User: The target is a ketosteroid isomerase homolog from Bacteroidota, possibly just one domain of it.

Target sequence: MKIQRFKSIALILLISGFYFNTMAQTKEEQTIRKLEGLESQAVLKGDIAALLNTYWSPELVVNNPANIVVTRPQIVELIKSGKIAYTIFEKFIEKISIIGNTAIVMGREEVKPEKATDHAGKTVIRRYTNIWMKLDDKWELVGRQATISSVQ

Starting 84-residue minibinder: SDPQAELDALDDEEYELVLYQIFQRIMNQAEAQGVPEDERPDFIRSFLAERGITDPDFINLMLNMFEYKKENGGFRVEEFFALQ

This is the structural model for those sequences.
Amino acid sequence: MKIQRFKSIALILLISGFYFNTMAQTKEEQTIRKLEGLESQAVLKGDIAALLNTYWSPELVVNNPANIVVTRPQIVELIKSGKIAYTIFEKFIEKISIIGNTAIVMGREEVKPEKATDHAGKTVIRRYTNIWMKLDDKWELVGRQATISSVQ
Amino acid sequence: SDPQAELDALDDEEYELVLYQIFQRIMNQAEAQGVPEDERPDFIRSFLAERGITDPDFINLMLNMFEYKKENGGFRVEEFFALQ
């Protein structure tokens, strides 16, 4: 099936959501929503190459759900050892705040960890913050916090 | 801004993500209303119908996303669209 035939429907749904419930999104907000989704898909796939080359700054630091601050090389080791692995990783953005070349994203996440990840097999709700910075016309994730609010 | 031009400029992966994000927004609405999982297919149909969207192929795309997520325990966008 050619999915391109749905463009007018997709446009109607995107516009009516913005028109009835929120102010018009800036181009930067649309870009940040896209990057949040693409980064989530890369995490779900365990696609280390995409994470390092496209989404994550070399300077990335994360205040993680285990209450430990980890650097980008440490996060890569956690993925390789199965300590960051999910069957569900969904973000529910509540706010995007863009200030110059910095974007701050806040909301909640629903995850279902697997393998050697803490709470494997359970549903985990997290509150999160992502900080993206634009350098040389490229947005990269530079900071993140994710804190567990419930485990079910 | 020109939403039509921005949508037309997306590559295939980006456009597939937009379609998935529409599905996610529908599911967020179902969750906010407390719609049980077994009632979500009817919720999808009603949500789209209320917005004038009756194209059976688009409705089936959203229903297929629901079934894929239910059966696989997650949603890998690239893999889903390879099956379509």

How does this design sit on the target?

Reply: The model cannot place it reliably, so it has no dependable contacts. All structures and binding effects here are predictions, not experimental findings.

User: The first trial is Glu78→Asp, in binder helix 5. Does it hurt or help binding?

Reply: Neither, by prediction. Asp78 forms a salt bridge with target Lys45, but that seems insufficient to matter. The start remains the running best.

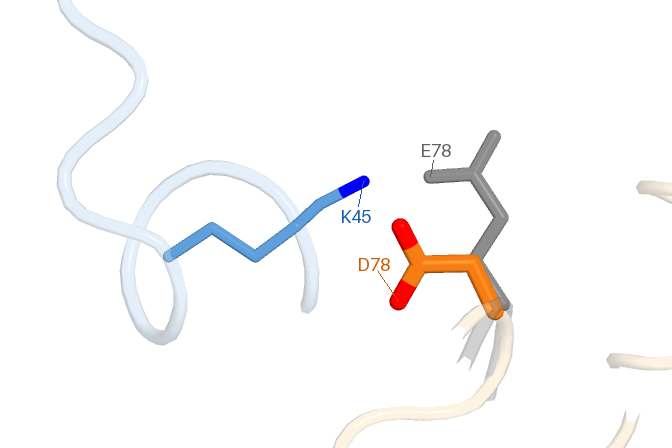
Glu78→Asp beside target Lys45, with the old side chain gray, the new one orange and target residues blue. Throughout, dashed lines are the polar contacts of just the one model drawn; some don't hold up in repeat predictions, and the text doesn't count them.

User: Give a verdict on Glu13→Trp with Gln24→Tyr, both in helix 2: tighter, looser or the same?

Reply: Looser, in the model. These aromatic replacements leave the pose uncertain, so no contact explains the drop.

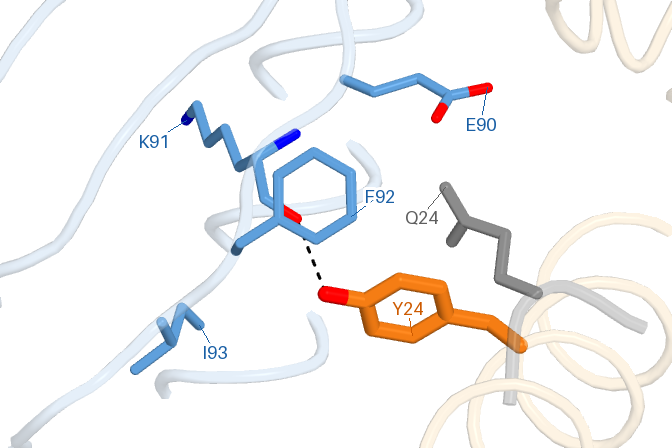
Gln24→Tyr with target Glu90, Lys91, Phe92 and Ile93.

User: Quick check on Leu7→Arg in helix 1 with Tyr20→Trp in helix 2: gain, loss or wash?

Reply: A predicted loss. The binder still has no settled position, and the cause is unclear.

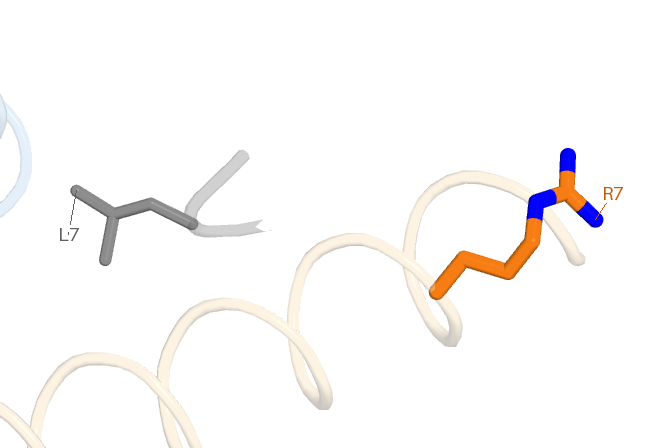
Leu7→Arg, with the old binder overlaid on the new pose and no target residue close enough to draw.

User: Is Phe81→Ala, in helix 5, a gain-of-affinity substitution?

Reply: No, it reduces predicted affinity. Removing a large ring might weaken the binder's own packing, but without a reliable pose that is a guess.

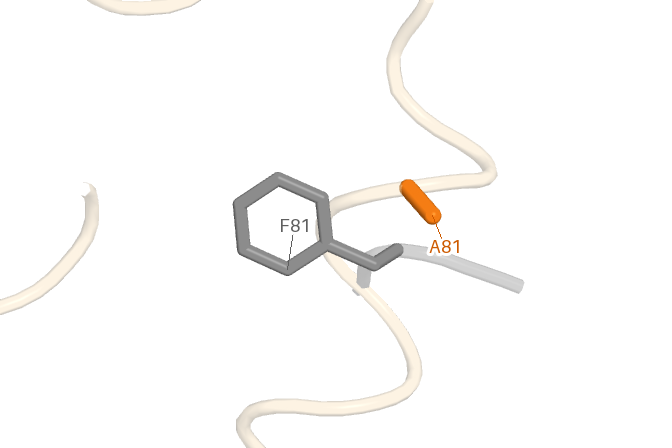
Phe81→Ala, with the old binder overlaid on the new pose and no target residue within drawing range.

User: Is Glu6→Gln in helix 1, with Glu14→Asp in helix 2, favourable or unfavourable?

Reply: Unfavourable, as computed. One acid is neutralised and another shortened, but the placement stays too uncertain to say why that hurts.

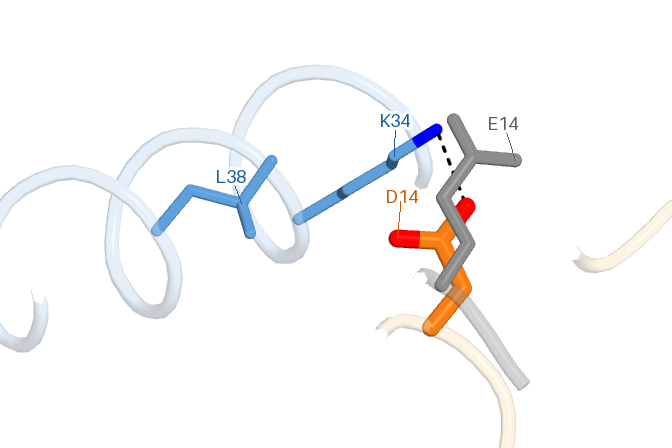
Glu14→Asp near target Lys34 and Leu38.

User: What happens when the starting binder carries both Glu78→Asp and Phe75→Met, in the loop before helix 5?

Reply: Predicted binding improves, and this becomes the running best. There is now a credible pose, with the Met75 backbone hydrogen-bonding to target Gln41 and Glu90, while Asp78 grazes target Lys45. Since Asp78 alone is neutral, Met75 appears necessary for the gain, perhaps because its flexible side chain lets the loop settle.

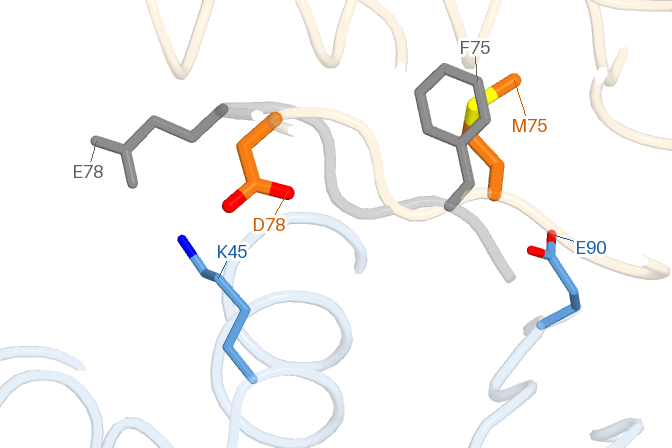
Phe75→Met and Glu78→Asp with target Lys45 and Glu90.

User: Next come Arg25→Gln in helix 2 and Leu48→Ile in helix 3. Arg25 rests on target Phe18, hydrogen-bonds to target Gln25 and lies near target Arg33; Leu48 touches target Leu13. Does the pair hurt or help?

Reply: It helps, by prediction, and both substitutions join the running best. The binder's Gln25 lies against target Phe18 and Tyr19, while Ile48 makes no lasting contact. Relief of repulsion from Arg33 is a plausible reason, though neither change is tested alone.

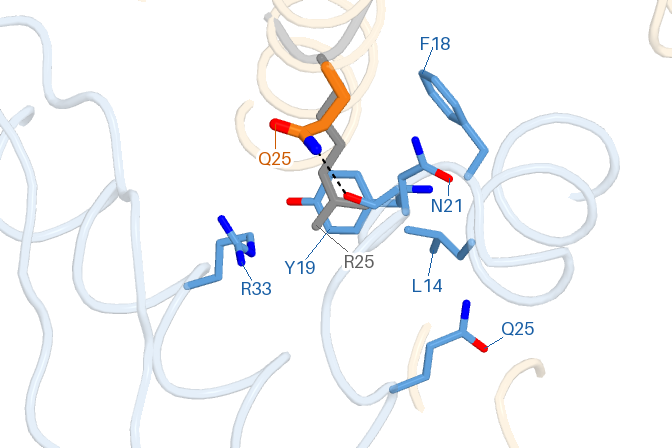
Arg25→Gln among target Leu14, Phe18, Tyr19, Asn21, Gln25 and Arg33.

User: Asp78 only brushes target Lys45. Your verdict on Asp78→Glu?

Reply: Much looser, in the model, so Asp78 stays. Glu78 gains a salt bridge to Lys45, and binder Arg76 trades its packing there for hydrogen bonds to the backbone of target Leu44 and Tyr86. Binder Glu6 and Leu17 also lose their packing on target Lys27 and Lys34. The longer acid may displace this pose, a cost the unsettled starting design would not show.

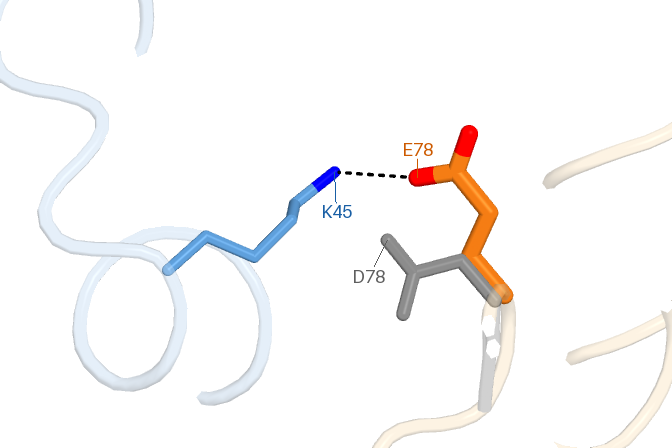
Asp78→Glu beside target Lys45.

User: Asn28, in helix 2, just reaches target Phe92. Is Asn28→Gln a gain, loss or wash?

Reply: A predicted gain, making a new running best. Gln28 only skims target Ile93, and binder Val18 loses contact with target Leu14, so the contacts offer no explanation. Glutamine's greater preference for helices may contribute.

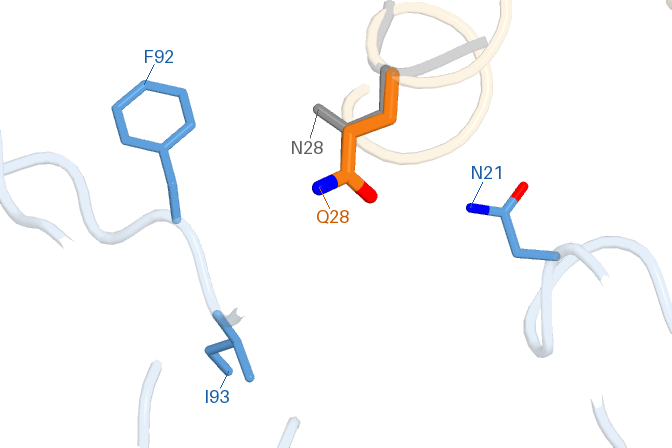
Asn28→Gln near target Asn21, Phe92 and Ile93.

User: Glu6 packs and forms a salt bridge with target Lys27, and the loop residue Leu10 grazes target Lys34. Does Glu6→Ala with Leu10→Arg raise affinity?

Reply: No, predicted affinity falls. Neither new residue holds a contact, and binder Gln24 and Met75 lose hydrogen bonds to target Glu90 and Gln41, respectively. Removing an acid and adding a base probably suits this lysine-rich surface poorly.

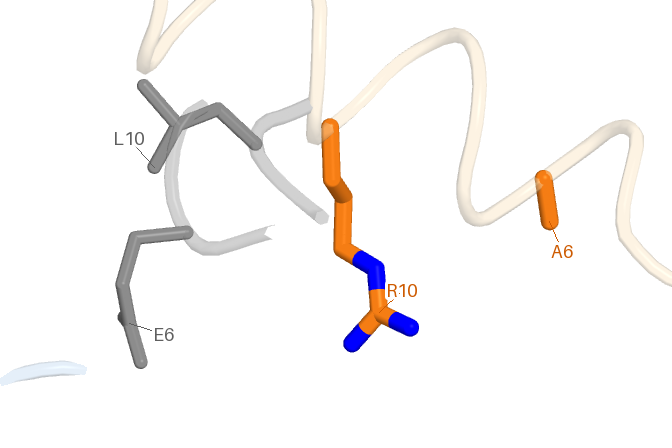
Glu6→Ala and Leu10→Arg, with the old binder overlaid on the new pose and no target residue near enough to draw.

User: Asp55, in a loop, forms a salt bridge with target Arg5 and touches Ile9; Lys69, in helix 4, lies against target Glu90. Is Asp55→Tyr with Lys69→His favourable?

Reply: It looks neutral in the prediction, and the running best stands. Tyr55 packs and hydrogen-bonds with target Ser8, and His69 does likewise with Glu90. The pose shifts, and contacts gained along the target's N-terminus seem to offset those lost.

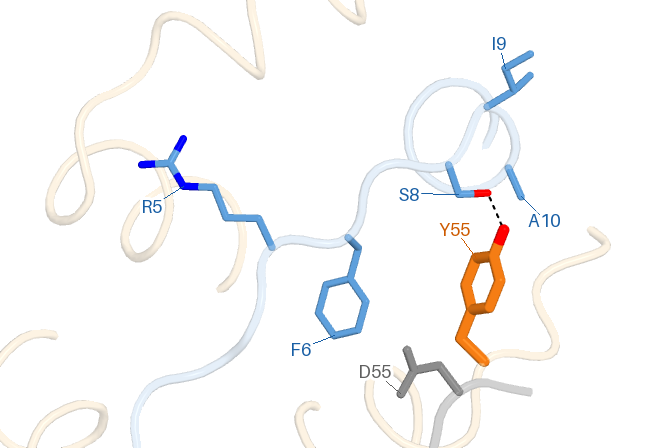
Asp55→Tyr with target Arg5, Phe6, Ser8, Ile9 and Ala10.

User: Leu17, in helix 2, covers target Lys34, Gly37 and Leu38; Leu61, in helix 4, meets target Phe6. What happens with Leu17→His and Leu61→Tyr?

Reply: Modelled binding deteriorates. His17 leaves Lys34 and hydrogen-bonds to target Gln41, while Tyr61 spreads over target Met1, Ile3 and Phe6. Binder Met75 loses its bond to Gln41, and binder Gln24 its bond to Glu90, so the new contacts may come at the expense of better ones.

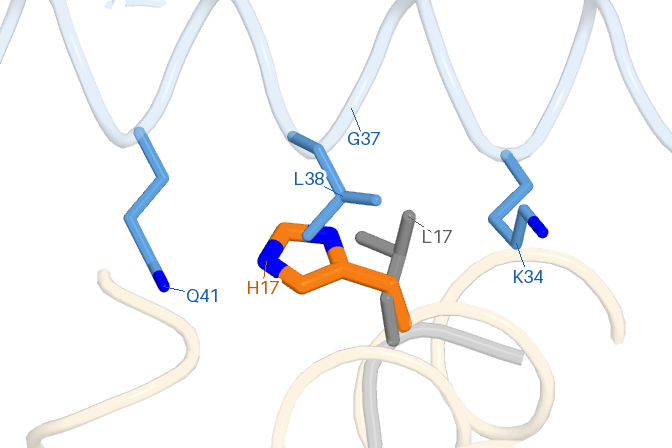
Leu17→His with target Lys34, Gly37, Leu38 and Gln41.

User: Glu14 lies against target Leu38 and Lys34, forming a salt bridge with the lysine. The loop residue Ile53 touches target Ile9 and Leu13. Does Glu14→Asp with Ile53→Thr hurt or help?

Reply: It hurts predicted binding badly, and the pose becomes unreliable. Aspartate may lack the reach, as would fit its earlier appearance, and threonine offers less hydrophobic surface. Either could be responsible.

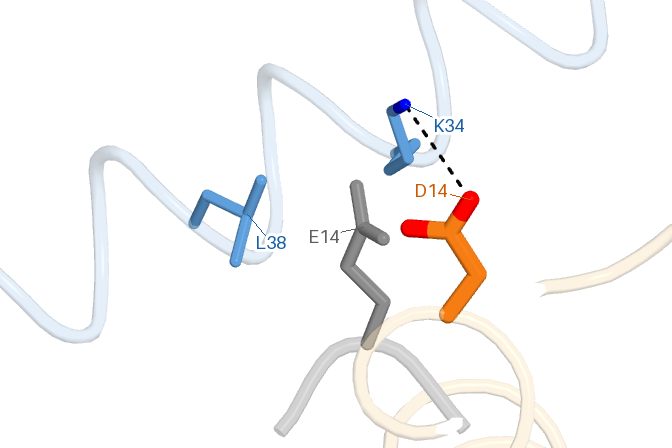
Glu14→Asp beside target Lys34 and Leu38.

User: Glu6 pairs with target Lys27, and Tyr20 hydrogen-bonds to target Glu90. Is Glu6→Phe with Tyr20→Lys tighter, looser or the same?

Reply: Looser, as computed. Phe6 moves onto target Gln30 and Lys34, and Lys20 forms a salt bridge with Glu90. That apparently fails to repay the lost Lys27 pairing and the hydrogen bonds that binder Gln24 and Met75 again give up.

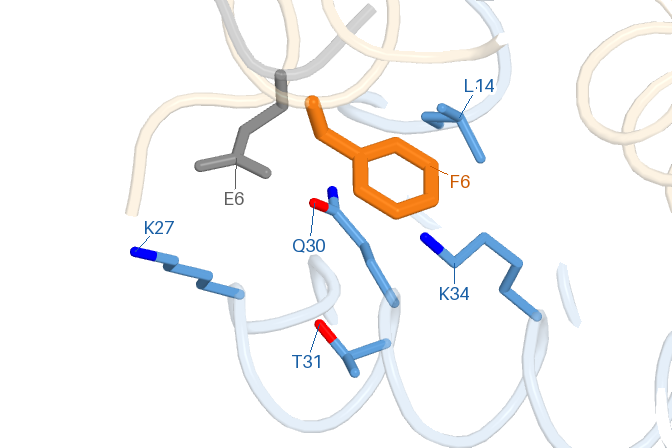
Glu6→Phe among target Leu14, Lys27, Gln30, Thr31 and Lys34.

User: Phe58, in helix 4, nestles against target Phe6, Ile9 and Leu13, while the loop residue Gly74 skims target Ile88 and Glu90. Gain, loss or wash for Phe58→Gln with Gly74→Ala?

Reply: A large predicted loss. Gln58 touches target Leu11 instead, Ala74 meets Ile88, and binder Glu6 loses its packing on Lys27. The loss may reflect the missing ring at 58, a less flexible loop at 74, or both.

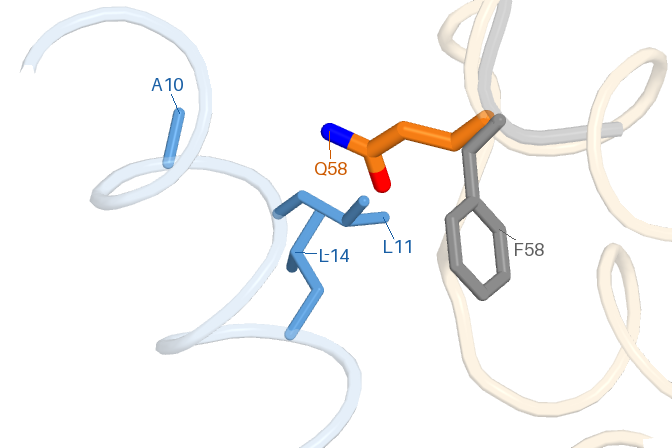
Phe58→Gln near target Ala10, Leu11 and Leu14, with the old binder overlaid on the new pose.

User: With Leu17 on target Lys34, Gly37 and Leu38, and Tyr20 bonded to target Glu90, does Leu17→Phe with Tyr20→Ser improve affinity?

Reply: No, predicted affinity drops sharply, and no dependable pose remains. Phenylalanine, like histidine, may fit poorly against the target's helix, and serine is probably too short to reach Glu90.

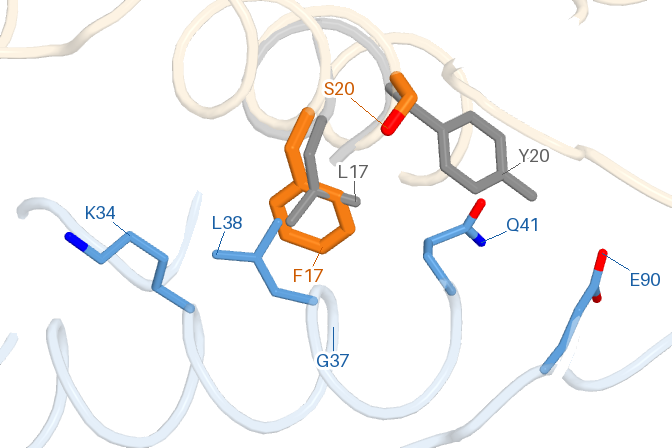
Leu17→Phe and Tyr20→Ser with target Lys34, Gly37, Leu38, Gln41 and Glu90.

User: Leu17 still has those contacts, and Phe58 still meets target Phe6, Ile9 and Leu13. Is Leu17→Val with Phe58→His favourable or unfavourable?

Reply: Favourable, by prediction, and both enter the running best. Val17 keeps Gly37 and Leu38, and His58 keeps Phe6. Binder Gln4 and Leu7 gain contact with target Ile12, and binder Tyr15 hydrogen-bonds to the Phe6 backbone. Compact valine may let the helices sit closer, while histidine, unlike glutamine, preserves a ring at 58. The credit cannot be divided between them.

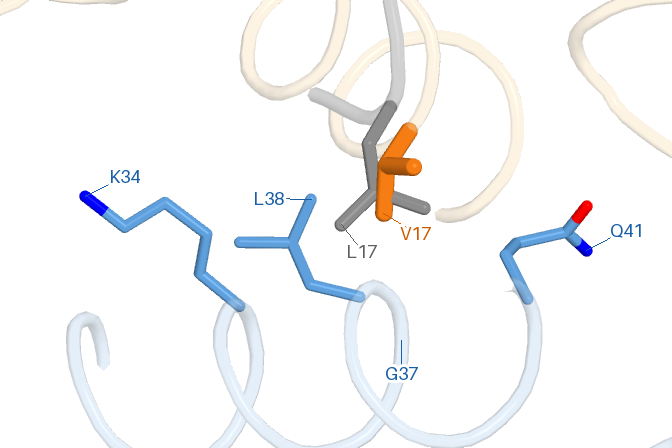
Leu17→Val with target Lys34, Gly37, Leu38 and Gln41.

User: Leu7 now rests on target Ile12 and Ile15, and Tyr20 packs and hydrogen-bonds with target Glu90. What happens with Leu7→Val and Tyr20→Phe?

Reply: Binding is expected to deteriorate. Val7 holds no contact, and Phe20 only brushes Glu90. Binder Lys69 gains a salt bridge to Glu90, but binder Gln24 loses its bond there. Shorter reach at 7 and the missing hydroxyl at 20 are both plausible causes.

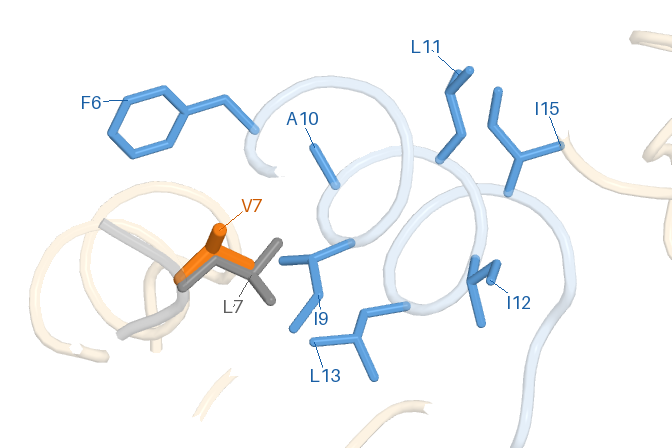
Leu7→Val with target Phe6, Ile9, Ala10, Leu11, Ile12, Leu13 and Ile15.

User: Which design is best overall?

Reply: The one carrying Leu17→Val, Arg25→Gln, Asn28→Gln, Leu48→Ile, Phe58→His, Phe75→Met and Glu78→Asp. Its predicted binding is far better than the start's, and its interface is modelled with confidence.

Final sequence: SDPQAELDALDDEEYEVVLYQIFQQIMQQAEAQGVPEDERPDFIRSFIAERGITDPDHINLMLNMFEYKKENGGMRVDEFFALQ

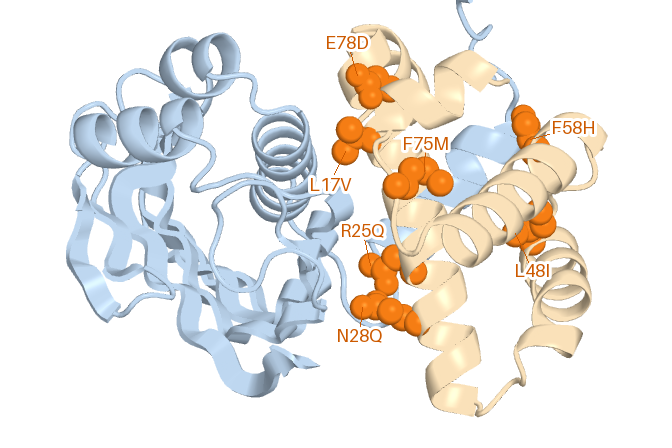
The final complex, with the target pale blue, the binder pale orange and side chains that differ from the start as orange spheres.

User: What does this target want from a binder?

Reply: The predictions favour hydrophobic cover for its N-terminal region: binder Leu7 on Ile12 and Ile15, Ile22 on Ile15 and Phe18, Ile26 and Phe47 on Phe18, and Ile53 on Ala10 and Leu14. Binder Leu61 and a ring at 58 meet target Phe6.

Along the target's lysine-rich helix, they favour binder glutamates at 6, 13 and 14, pairing with Lys27, Lys45 and Lys34, respectively, and a compact aliphatic residue at 17 against Gly37 and Leu38. Neutral glutamines at 21 and 25 suit the area around target Tyr19 and Arg33, and glutamine is also preferred at 28. Hydrogen bonds complete the interface, from binder Tyr20 and Gln24 to target Glu90, from the Met75 backbone to Gln41 and Glu90, and from the Val77 backbone to Gln41.

The predictions argue against rings at 17, shortening 7 or 14, and replacing Glu6 or Tyr20, though all that evidence comes from paired substitutions. The clearest single warning is against glutamate at 78 once the pose is established: a new salt bridge can accompany much weaker predicted binding when other contacts give way.